Designing a nanobody against a DUF2218 domain-containing protein

The most distinctive residue of this site is a helical lysine on the target, a DUF2218 domain-containing protein from Chloroflexota. The starting nanobody surrounds it with its CDR3 loop. All structures and outcomes here come from computer predictions of the complex, and none has been checked by experiment.

Target sequence: METNVLTAEATVATANASKIMKWLCGHFKMKVPAEYNDVSGHVNFPFGVCTMTATDTALLIRVQAPDAESFERVKLVVSDHLERFGRKEALTVVWQN

Starting nanobody: EVQLLESGGGLVQPGGSLRLSCAASGRSFSYLAIGWFRQAPGKGREFVATISSNGGSTYYGDSVKGRFTISRDNSKNTAYLQMNSLRAEDTAVYYCAADLVRGISLRNPNYVDYWGQGTQVTVSS

The predicted pose of the binder on its target:
């Protein structure tokens, strides 16, 4: 039983949440195990897990990792790609835990 | 976001040497796998060399193995390609490439997250 799992959440306001999520998950699926549909996504990185839920108004994101280094890494990978794919809307990711 | 800037290209005679550098911006360099690809006129991008994020694994294309050496200095956010015994067929634009997601070998261009602008290497008598 993992007792030191680190988690963080972010809510990214966008009317294009499903489109952005599918673009992100599709990109990640080329490289790591990922499953997604129009409303949810799940990505298994070597250093952590990212889950996403797309609503009409936001992309809800949760990340988790087993240690501090992995936790910083999964947050960085997800935020960098989301901000890059969401550049047209100037999207930013703010993590809360 | 990561930006990659290549330098060190130029004109060299056959048998000569060049050292290419790839400087990365941002704080993520230590997580990046780095690769070098090249593109000769009228051809697709060809894999040249790759180094894992921690420097523990390197791989080379068959046409450059034994002549080229990839390395990195994470304290300087820079990767290097030492090119020795250059031949005319090495003439190409050389691109630095990076992958943030996996941090392991970057042989397939479809895994590239970031491309540099390229630096010209010309090997001519």
């Amino acid at each position: 039983m993992e007792t030191n799992v680190l988690t963080a959440e972010a809510t990214v306001a966008t009317a294009n949440a499903s489109k952005i999520m599918k673009w992100l998950c599709g990109h990640f699926k080329m490289k790591v195990p990922a499953e997604y549909n129009d409303v949810s996504g799940h990505v298994n990185f070597p250093f952590g897990v990212c889950t996403m839920t797309a609503t009409d108004t936001a992309l809800l994101i949760r990340v988790q990792a087993p240690d501090a280094e992995s936790f910083e890494r999964v947050k960085l990978v997800v935020s960098d790609h989301l901000e890059r794919f969401g550049r047209k809307e100037a999207l930013t990711v703010v993590w809360q835990n | 976001e990561v930006q990659l800037l290549e330098s060190g290209g130029g004109l060299v005679q056959p048998g000569g040497s060049l050292r290419l550098s790839c400087a990365a911006s941002g704080r993520s360099f230590s997580y990046l796998a780095i690769g070098w690809f090249r593109q000769a006129p009228g051809k697709g991008r060809e894999f040249v060399a790759t180094i894992s994020s921690n420097g523990g694994s390197t791989y080379y294309g068959d046409s450059v193995k034994g002549r080229f050496t990839i390395s990195r200095d994470n304290s300087k956010n820079t990767a290097y390609l030492q090119m020795n015994s250059l031949r005319a067929e090495d003439t190409a634009v050389y691109y630095c490439a990076a992958d943030l997601v996996r941090g392991i070998s970057l042989r397939n261009p479809n895994y590239v997250d970031y491309w540099g602008q390229g630096t010209q290497v010309t090997v001519s008598s």

Numbering is sequential along each chain and follows no antibody scheme. The lysine, target K31, forms salt bridges with binder D99 and D113, while binder V101 lies against target F28, K31 and F45. A helical stretch of the target, from E69 to R87, supplies much of the remaining surface. Mutations are always in the binder, and each mutant is built on and compared with the template, meaning the best design so far.

1. The first mutant combines L to S at position 100, G to A at position 103 and Y to W at position 114. L100 rests on target V77, D80 and H81, G103 grazes target R73, and Y114 hydrogen bonds to target D80 and leans on R84. It scores above the starting design and becomes the template. S100 and A103 make only light contact, W114 lies against target D80 and H81, and binder R27 and S28 now reach target L76 and D80 respectively. CDR1 may be settling closer, though no single mutation can take the credit.

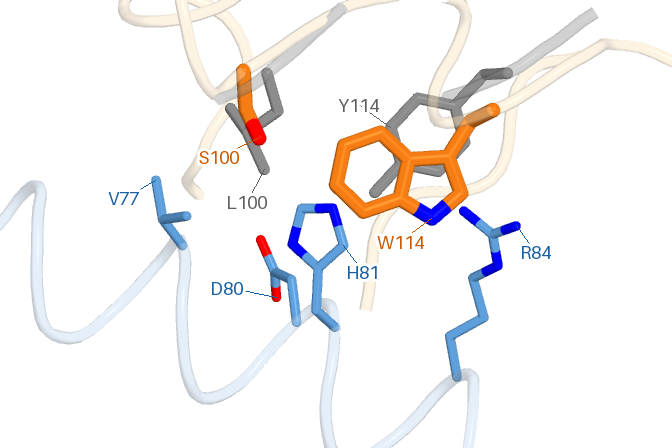
L to S at position 100 and Y to W at position 114, with old side chains in gray, new ones in orange, and target V77, D80, H81 and R84 in blue. Dashes in these pictures mark polar contacts in a single prediction; the discussion ignores those that don't recur across predictions.

2. S to V at position 100 replaces a serine that only brushes target F47, R73, V77 and H81. Predicted affinity decreases sharply, and no reliable binding pose emerges. Size alone is an unlikely cause, since the starting design docks with leucine here. Valine branches right beside the backbone, which this part of the loop may not accommodate.

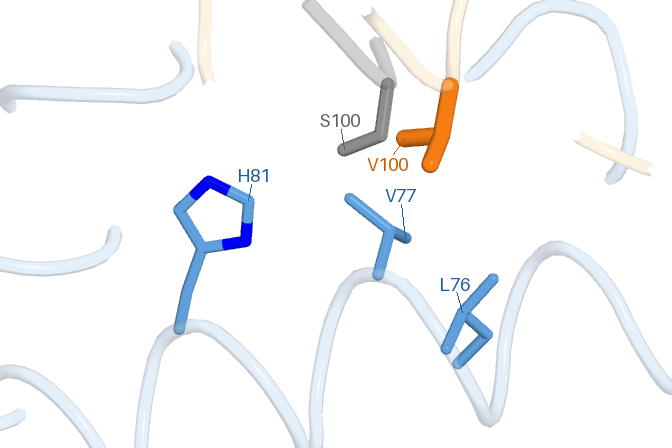
S to V at position 100, with target L76, V77 and H81.

3. S to Y at position 100 comes with D to N at position 113. The serine makes little contact, whereas D113 forms a salt bridge with target K31 and hydrogen bonds to target H27, H81 and, through its backbone, R84. The mutant scores far below the template and cannot be placed with confidence. The bulky ring, the missing charge or both could be responsible.

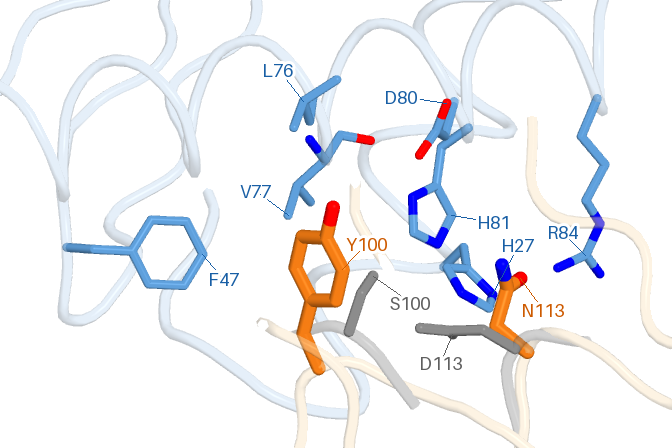
S to Y at position 100 and D to N at position 113, overlaid on the template's pose, with target H27, F47, L76, V77, D80, H81 and R84.

4. Next are R to Q at position 102 and D to E at position 113. R102 lies along target K31 and hydrogen bonds to its backbone, while D113 pairs with its charge. Computed binding goes down. Q102 keeps the backbone bond and E113 forms salt bridges with target K31 and R84, but the bond to target H27 disappears, as do the contacts of binder S28 and W114. Despite some gains elsewhere, the longer acid may push its neighbors out of place, although its effect is not isolated.

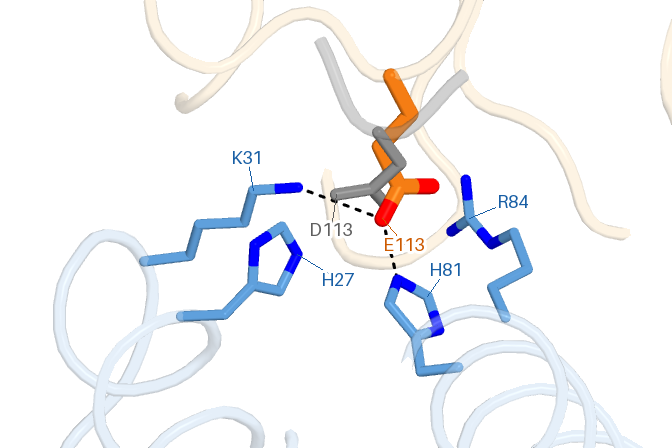
D to E at position 113, with target H27, K31, H81 and R84.

5. D to N at position 113 now appears alone, changing the residue that meets target H27, K31, H81 and R84. Predicted affinity decreases steeply, leaving no dependable pose. Asparagine has nearly the shape of aspartate but no charge, so this cluster of basic side chains probably needs an anion.

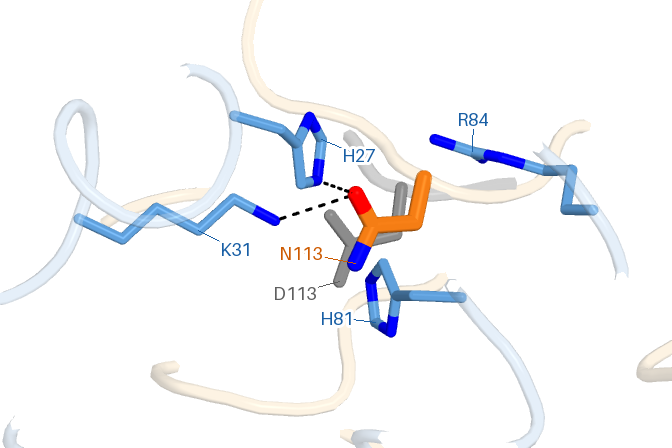
D to N at position 113, with target H27, K31, H81 and R84.

6. This mutant pairs Y to D at position 31 with A to W at position 103. Binder Y31 sits against target R73 and L76, and A103 just reaches that same arginine. It scores far below the template, and its placement is uncertain. Aspartate may leave the leucine uncovered, or tryptophan may be too large for the space.

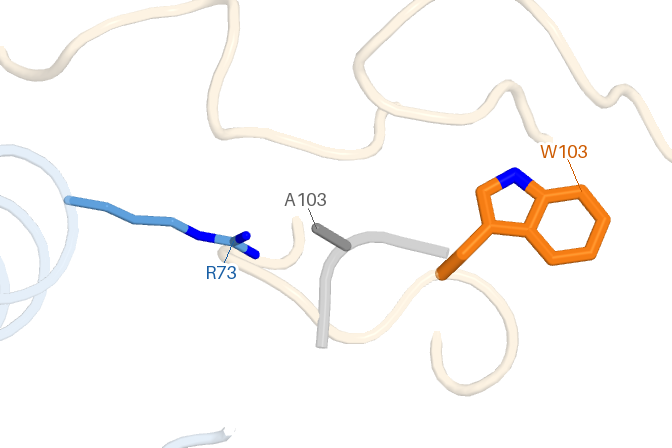
A to W at position 103, overlaid on the template's pose, with target R73.

7. The mutations are S to K at position 28, R to N at position 102 and Y to H at position 111. Binder S28 hydrogen bonds to target D80, while R102 and Y111 both bond to target K31. Computed binding goes down. K28 finds no stable partner and N102 only skims target K31, although H111 keeps its backbone bond and adds contact with target M30. Binder V101 also leaves target F28, and W114 loses its packing. These losses plausibly outweigh the gains.

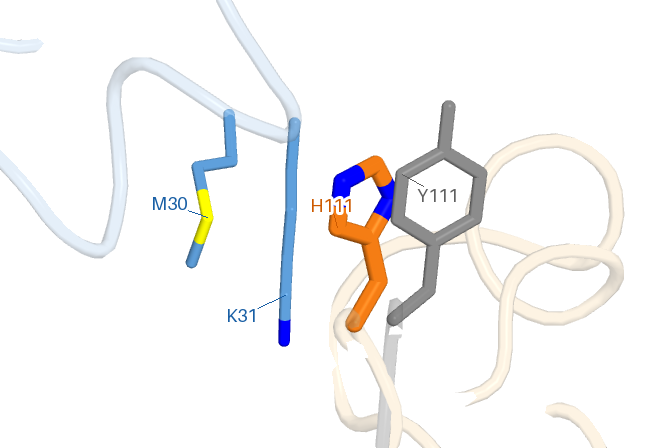
Y to H at position 111, with target M30 and K31.

8. S to T at position 28 joins S to L at position 100 and W to Y at position 114. In the template, S28 bonds to target D80, S100 touches lightly, and W114 covers target D80 and H81. The mutant scores below the template. T28 and L100 both meet target L76, which binder R27 gives up, and Y114 bonds to target D80. The result is consistent with a preference for S100 and W114 over the original pair, though T28 may contribute.

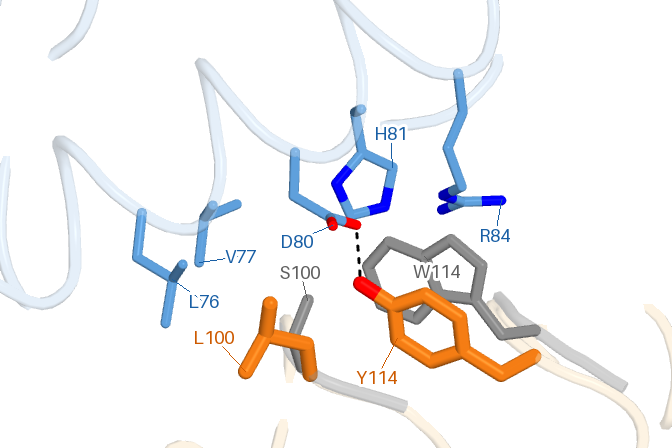
S to L at position 100 and W to Y at position 114, with target L76, V77, D80, H81 and R84.

9. S to G at position 28 and D to V at position 113 alter the serine bonded to target D80 and the aspartate paired with target K31. Predicted affinity decreases greatly, and the complex has no convincing arrangement. Given mutant 5, losing the charge at position 113 is probably enough to explain this.

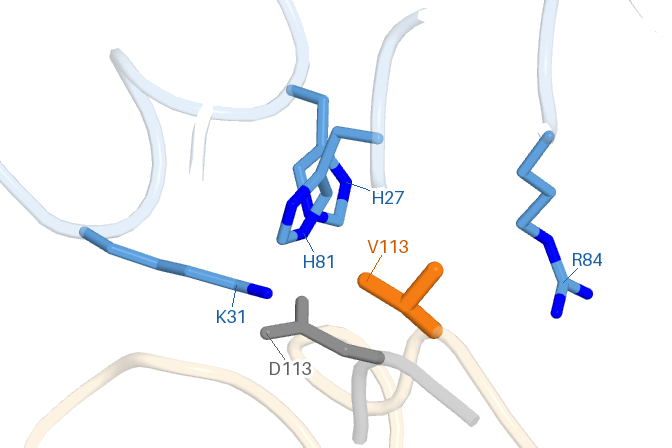
D to V at position 113, with target H27, K31, H81 and R84.

10. Here S to A at position 100 accompanies Y to W at position 111 and W to E at position 114. S100 makes glancing contacts, the Y111 backbone bonds to target K31, and W114 rests on target D80 and H81. Computed binding goes far down, with no trustworthy pose to inspect. Placing a glutamate beside target D80 could cause repulsion, but the other mutations cannot be cleared.

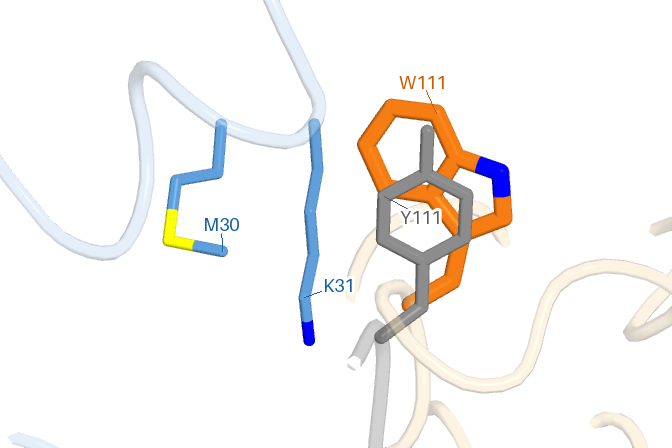
Y to W at position 111, with target M30 and K31.

11. S to T at position 100 adds a methyl group to the serine lying loosely by target V77 and H81. The mutant scores below the template. T100 makes a backbone hydrogen bond to target R73, while binder S28 loses its bond to target D80. Threonine branches as valine does, supporting the idea that this shape fits poorly, and its hydroxyl may explain the milder penalty.

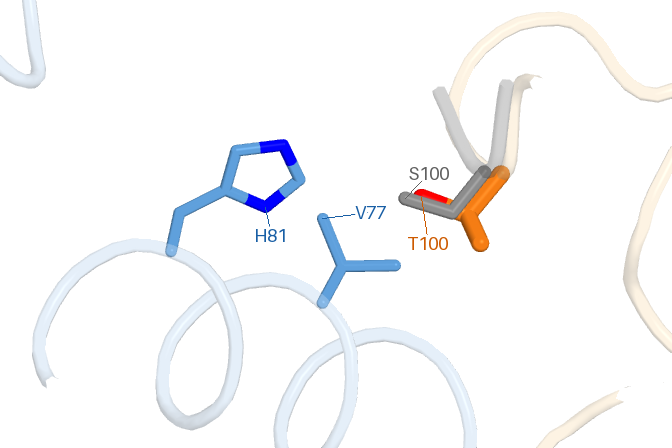
S to T at position 100, with target V77 and H81.

12. R to Y at position 102 is combined with W to Y at position 114. The arginine contacts target K31, and the tryptophan target D80 and H81. Predicted affinity decreases by a wide margin, and the docking is unresolved. Other designs dock with Y114, so suspicion falls on Y102 or on the combination.

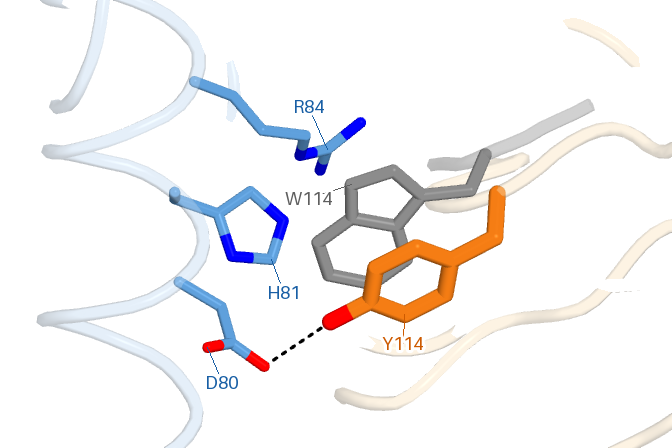
W to Y at position 114, with target D80, H81 and R84.

13. This mutant carries Y to E at position 31, S to F at position 100 and W to D at position 114. Y31 lies on target R73 and L76, S100 brushes target V77, and W114 lies on target D80 and H81. It scores far below the template and has no well-defined pose. Trading both packing rings for acids may weaken the hold on the helix, and phenylalanine may add crowding.

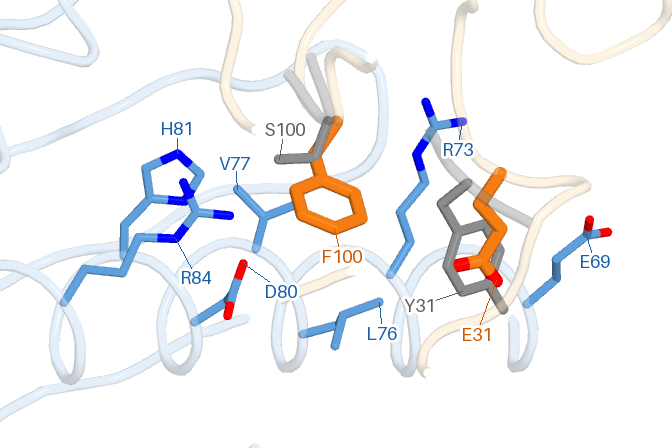
Y to E at position 31 and S to F at position 100, with target E69, R73, L76, V77, D80, H81 and R84.

14. Y to F at position 31 arrives with S to D at position 105. Y31 rests against target R73 and L76, while S105 has no lasting target contact. Computed binding goes up, and this becomes the template. F31 keeps the ring's contacts and extends to target E69, binder Y111 gains packing against target K31, and D105 stays free. The less polar ring may sit better on the helix, or the added charge may suit the basic site from a distance. The two effects are not separated.

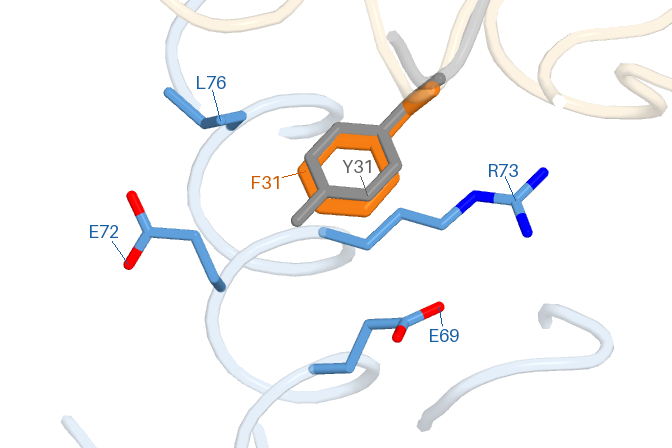
Y to F at position 31, with target E69, E72, R73 and L76.

15. R to E at position 102 changes an arginine that, in this template, only grazes target K31 and R73. Predicted affinity increases greatly, and the mutant takes over as the template. E102 forms a salt bridge with target R73. Binder F31 gains a backbone bond to that arginine, and S100 and W114 settle against target V77 and R84 respectively, although D113 loses its bond to target H81. The likely reason is that a positive charge between two positive neighbors has given way to an attractive one.

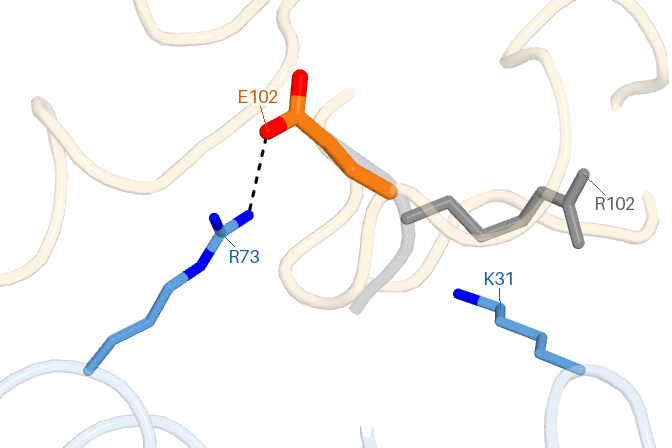
R to E at position 102, with target K31 and R73.

16. S to L at position 100, Y to Q at position 111 and W to Y at position 114 come together. S100 touches target V77, Y111 lies along target K31, and W114 spans target D80, H81 and R84. The mutant scores far below the template. L100 contacts more of the helix, Q111 hydrogen bonds to target M30 and K31 but no longer packs against the lysine, and Y114 bonds to target D80 as binder E1 lets go of it. Lost aromatic packing may matter, but the contacts do not explain so large a drop.

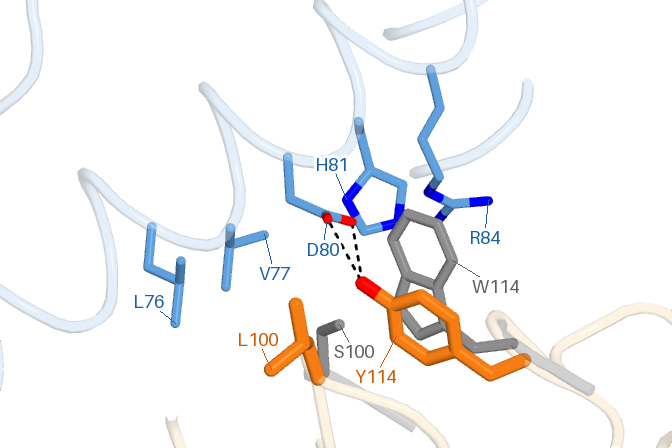
S to L at position 100 and W to Y at position 114, with target L76, V77, D80, H81 and R84.

17. The mutations are S to G at position 53, D to Y at position 99 and A to V at position 103. S53 skims target R73, D99 forms a salt bridge with target K31, and A103 brushes target K31, V32 and P46. Computed binding goes down heavily. Neither G53 nor Y99 holds a contact, V103 hardly reaches target K31, and binder V101 slips off it. Loss of the salt bridge is the most plausible cause, though it is not tested alone.

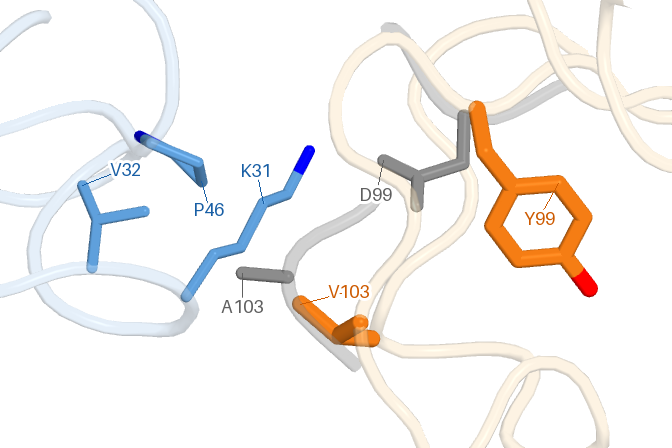
D to Y at position 99 and A to V at position 103, with target K31, V32 and P46.

18. S to T at position 57 in CDR2 and N to H at position 108 in CDR3 change residues with no consistent target contact. The mutant scores about level with the template, which is kept. Neither new side chain engages the target, and the contact shifts at binder S100 and W114 appear to have little net effect.

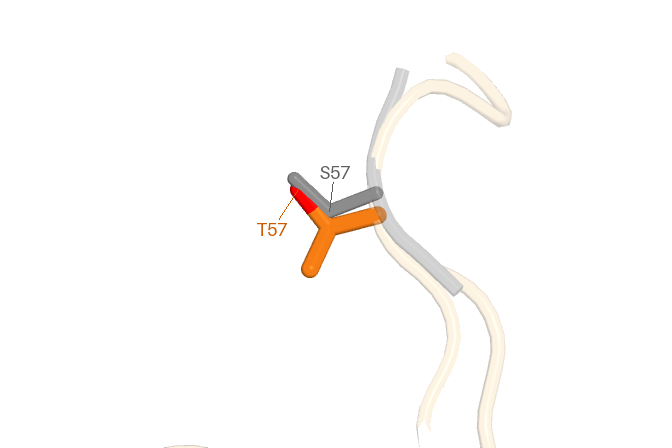
S to T at position 57, with no target residue near enough to draw.

19. S to T at position 57 is made alone, again replacing a serine without a partner on the target. Predicted affinity is essentially unchanged, and the template stays. Binder Y111 picks up contact with target M30, but T57 remains outside the interface, which probably explains the neutral result.

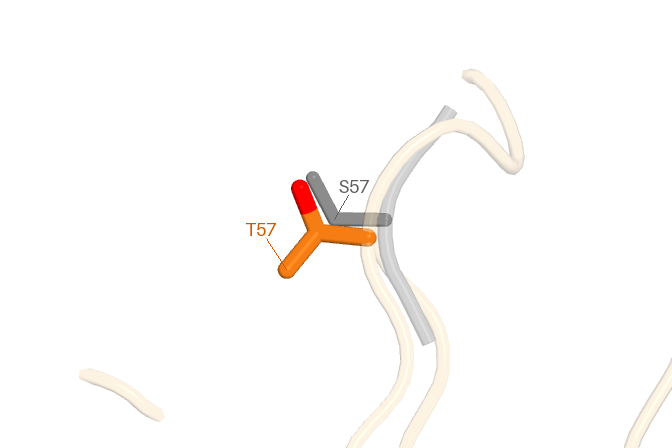
S to T at position 57, with no target residue within drawing range.

The best design overall is mutant 15, which scores far above the starting nanobody and has a confidently predicted interface. It carries S100, A103 and W114 from mutant 1, F31 and D105 from mutant 14, and its own E102.

Final sequence: EVQLLESGGGLVQPGGSLRLSCAASGRSFSFLAIGWFRQAPGKGREFVATISSNGGSTYYGDSVKGRFTISRDNSKNTAYLQMNSLRAEDTAVYYCAADSVEAIDLRNPNYVDWWGQGTQVTVSS

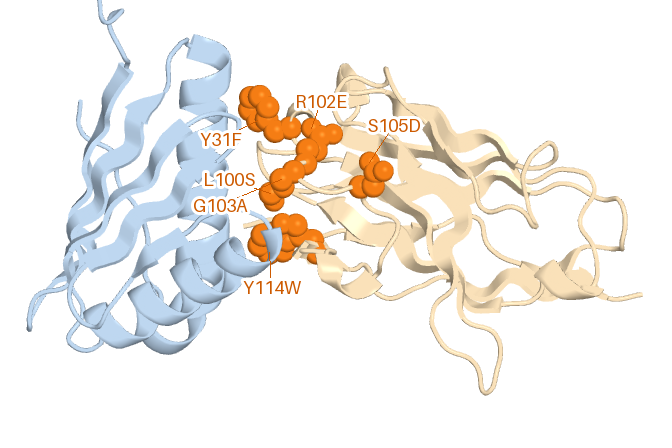
The whole final complex, with the target in pale blue, the binder in pale orange and side chains that differ from the start as orange spheres.

For this target, the predictions favor acidic side chains placed directly against its basic residues. Binder D113 and D99 pair with target K31, and binder E102 pairs with target R73. Single mutations support the charges at positions 113 and 102, while the case for D99 is less direct.

Around those charges, the favored design has V101 against target F28, K31 and F45, and aromatic rings at binder positions 31, 111 and 114, covering target R73 and L76, target K31, and target D80, H81 and R84 respectively. Serine does best among the residues tried at position 100, and binder S28 supplies a hydrogen bond to target D80. The predictions argue against neutralizing position 113, leaving a positive charge at 102, or putting valine or threonine at 100. On the weaker evidence of combined mutations, they also disfavor acids in place of the rings at 31 and 114, and large aromatics at 99, 100, 102 or 103.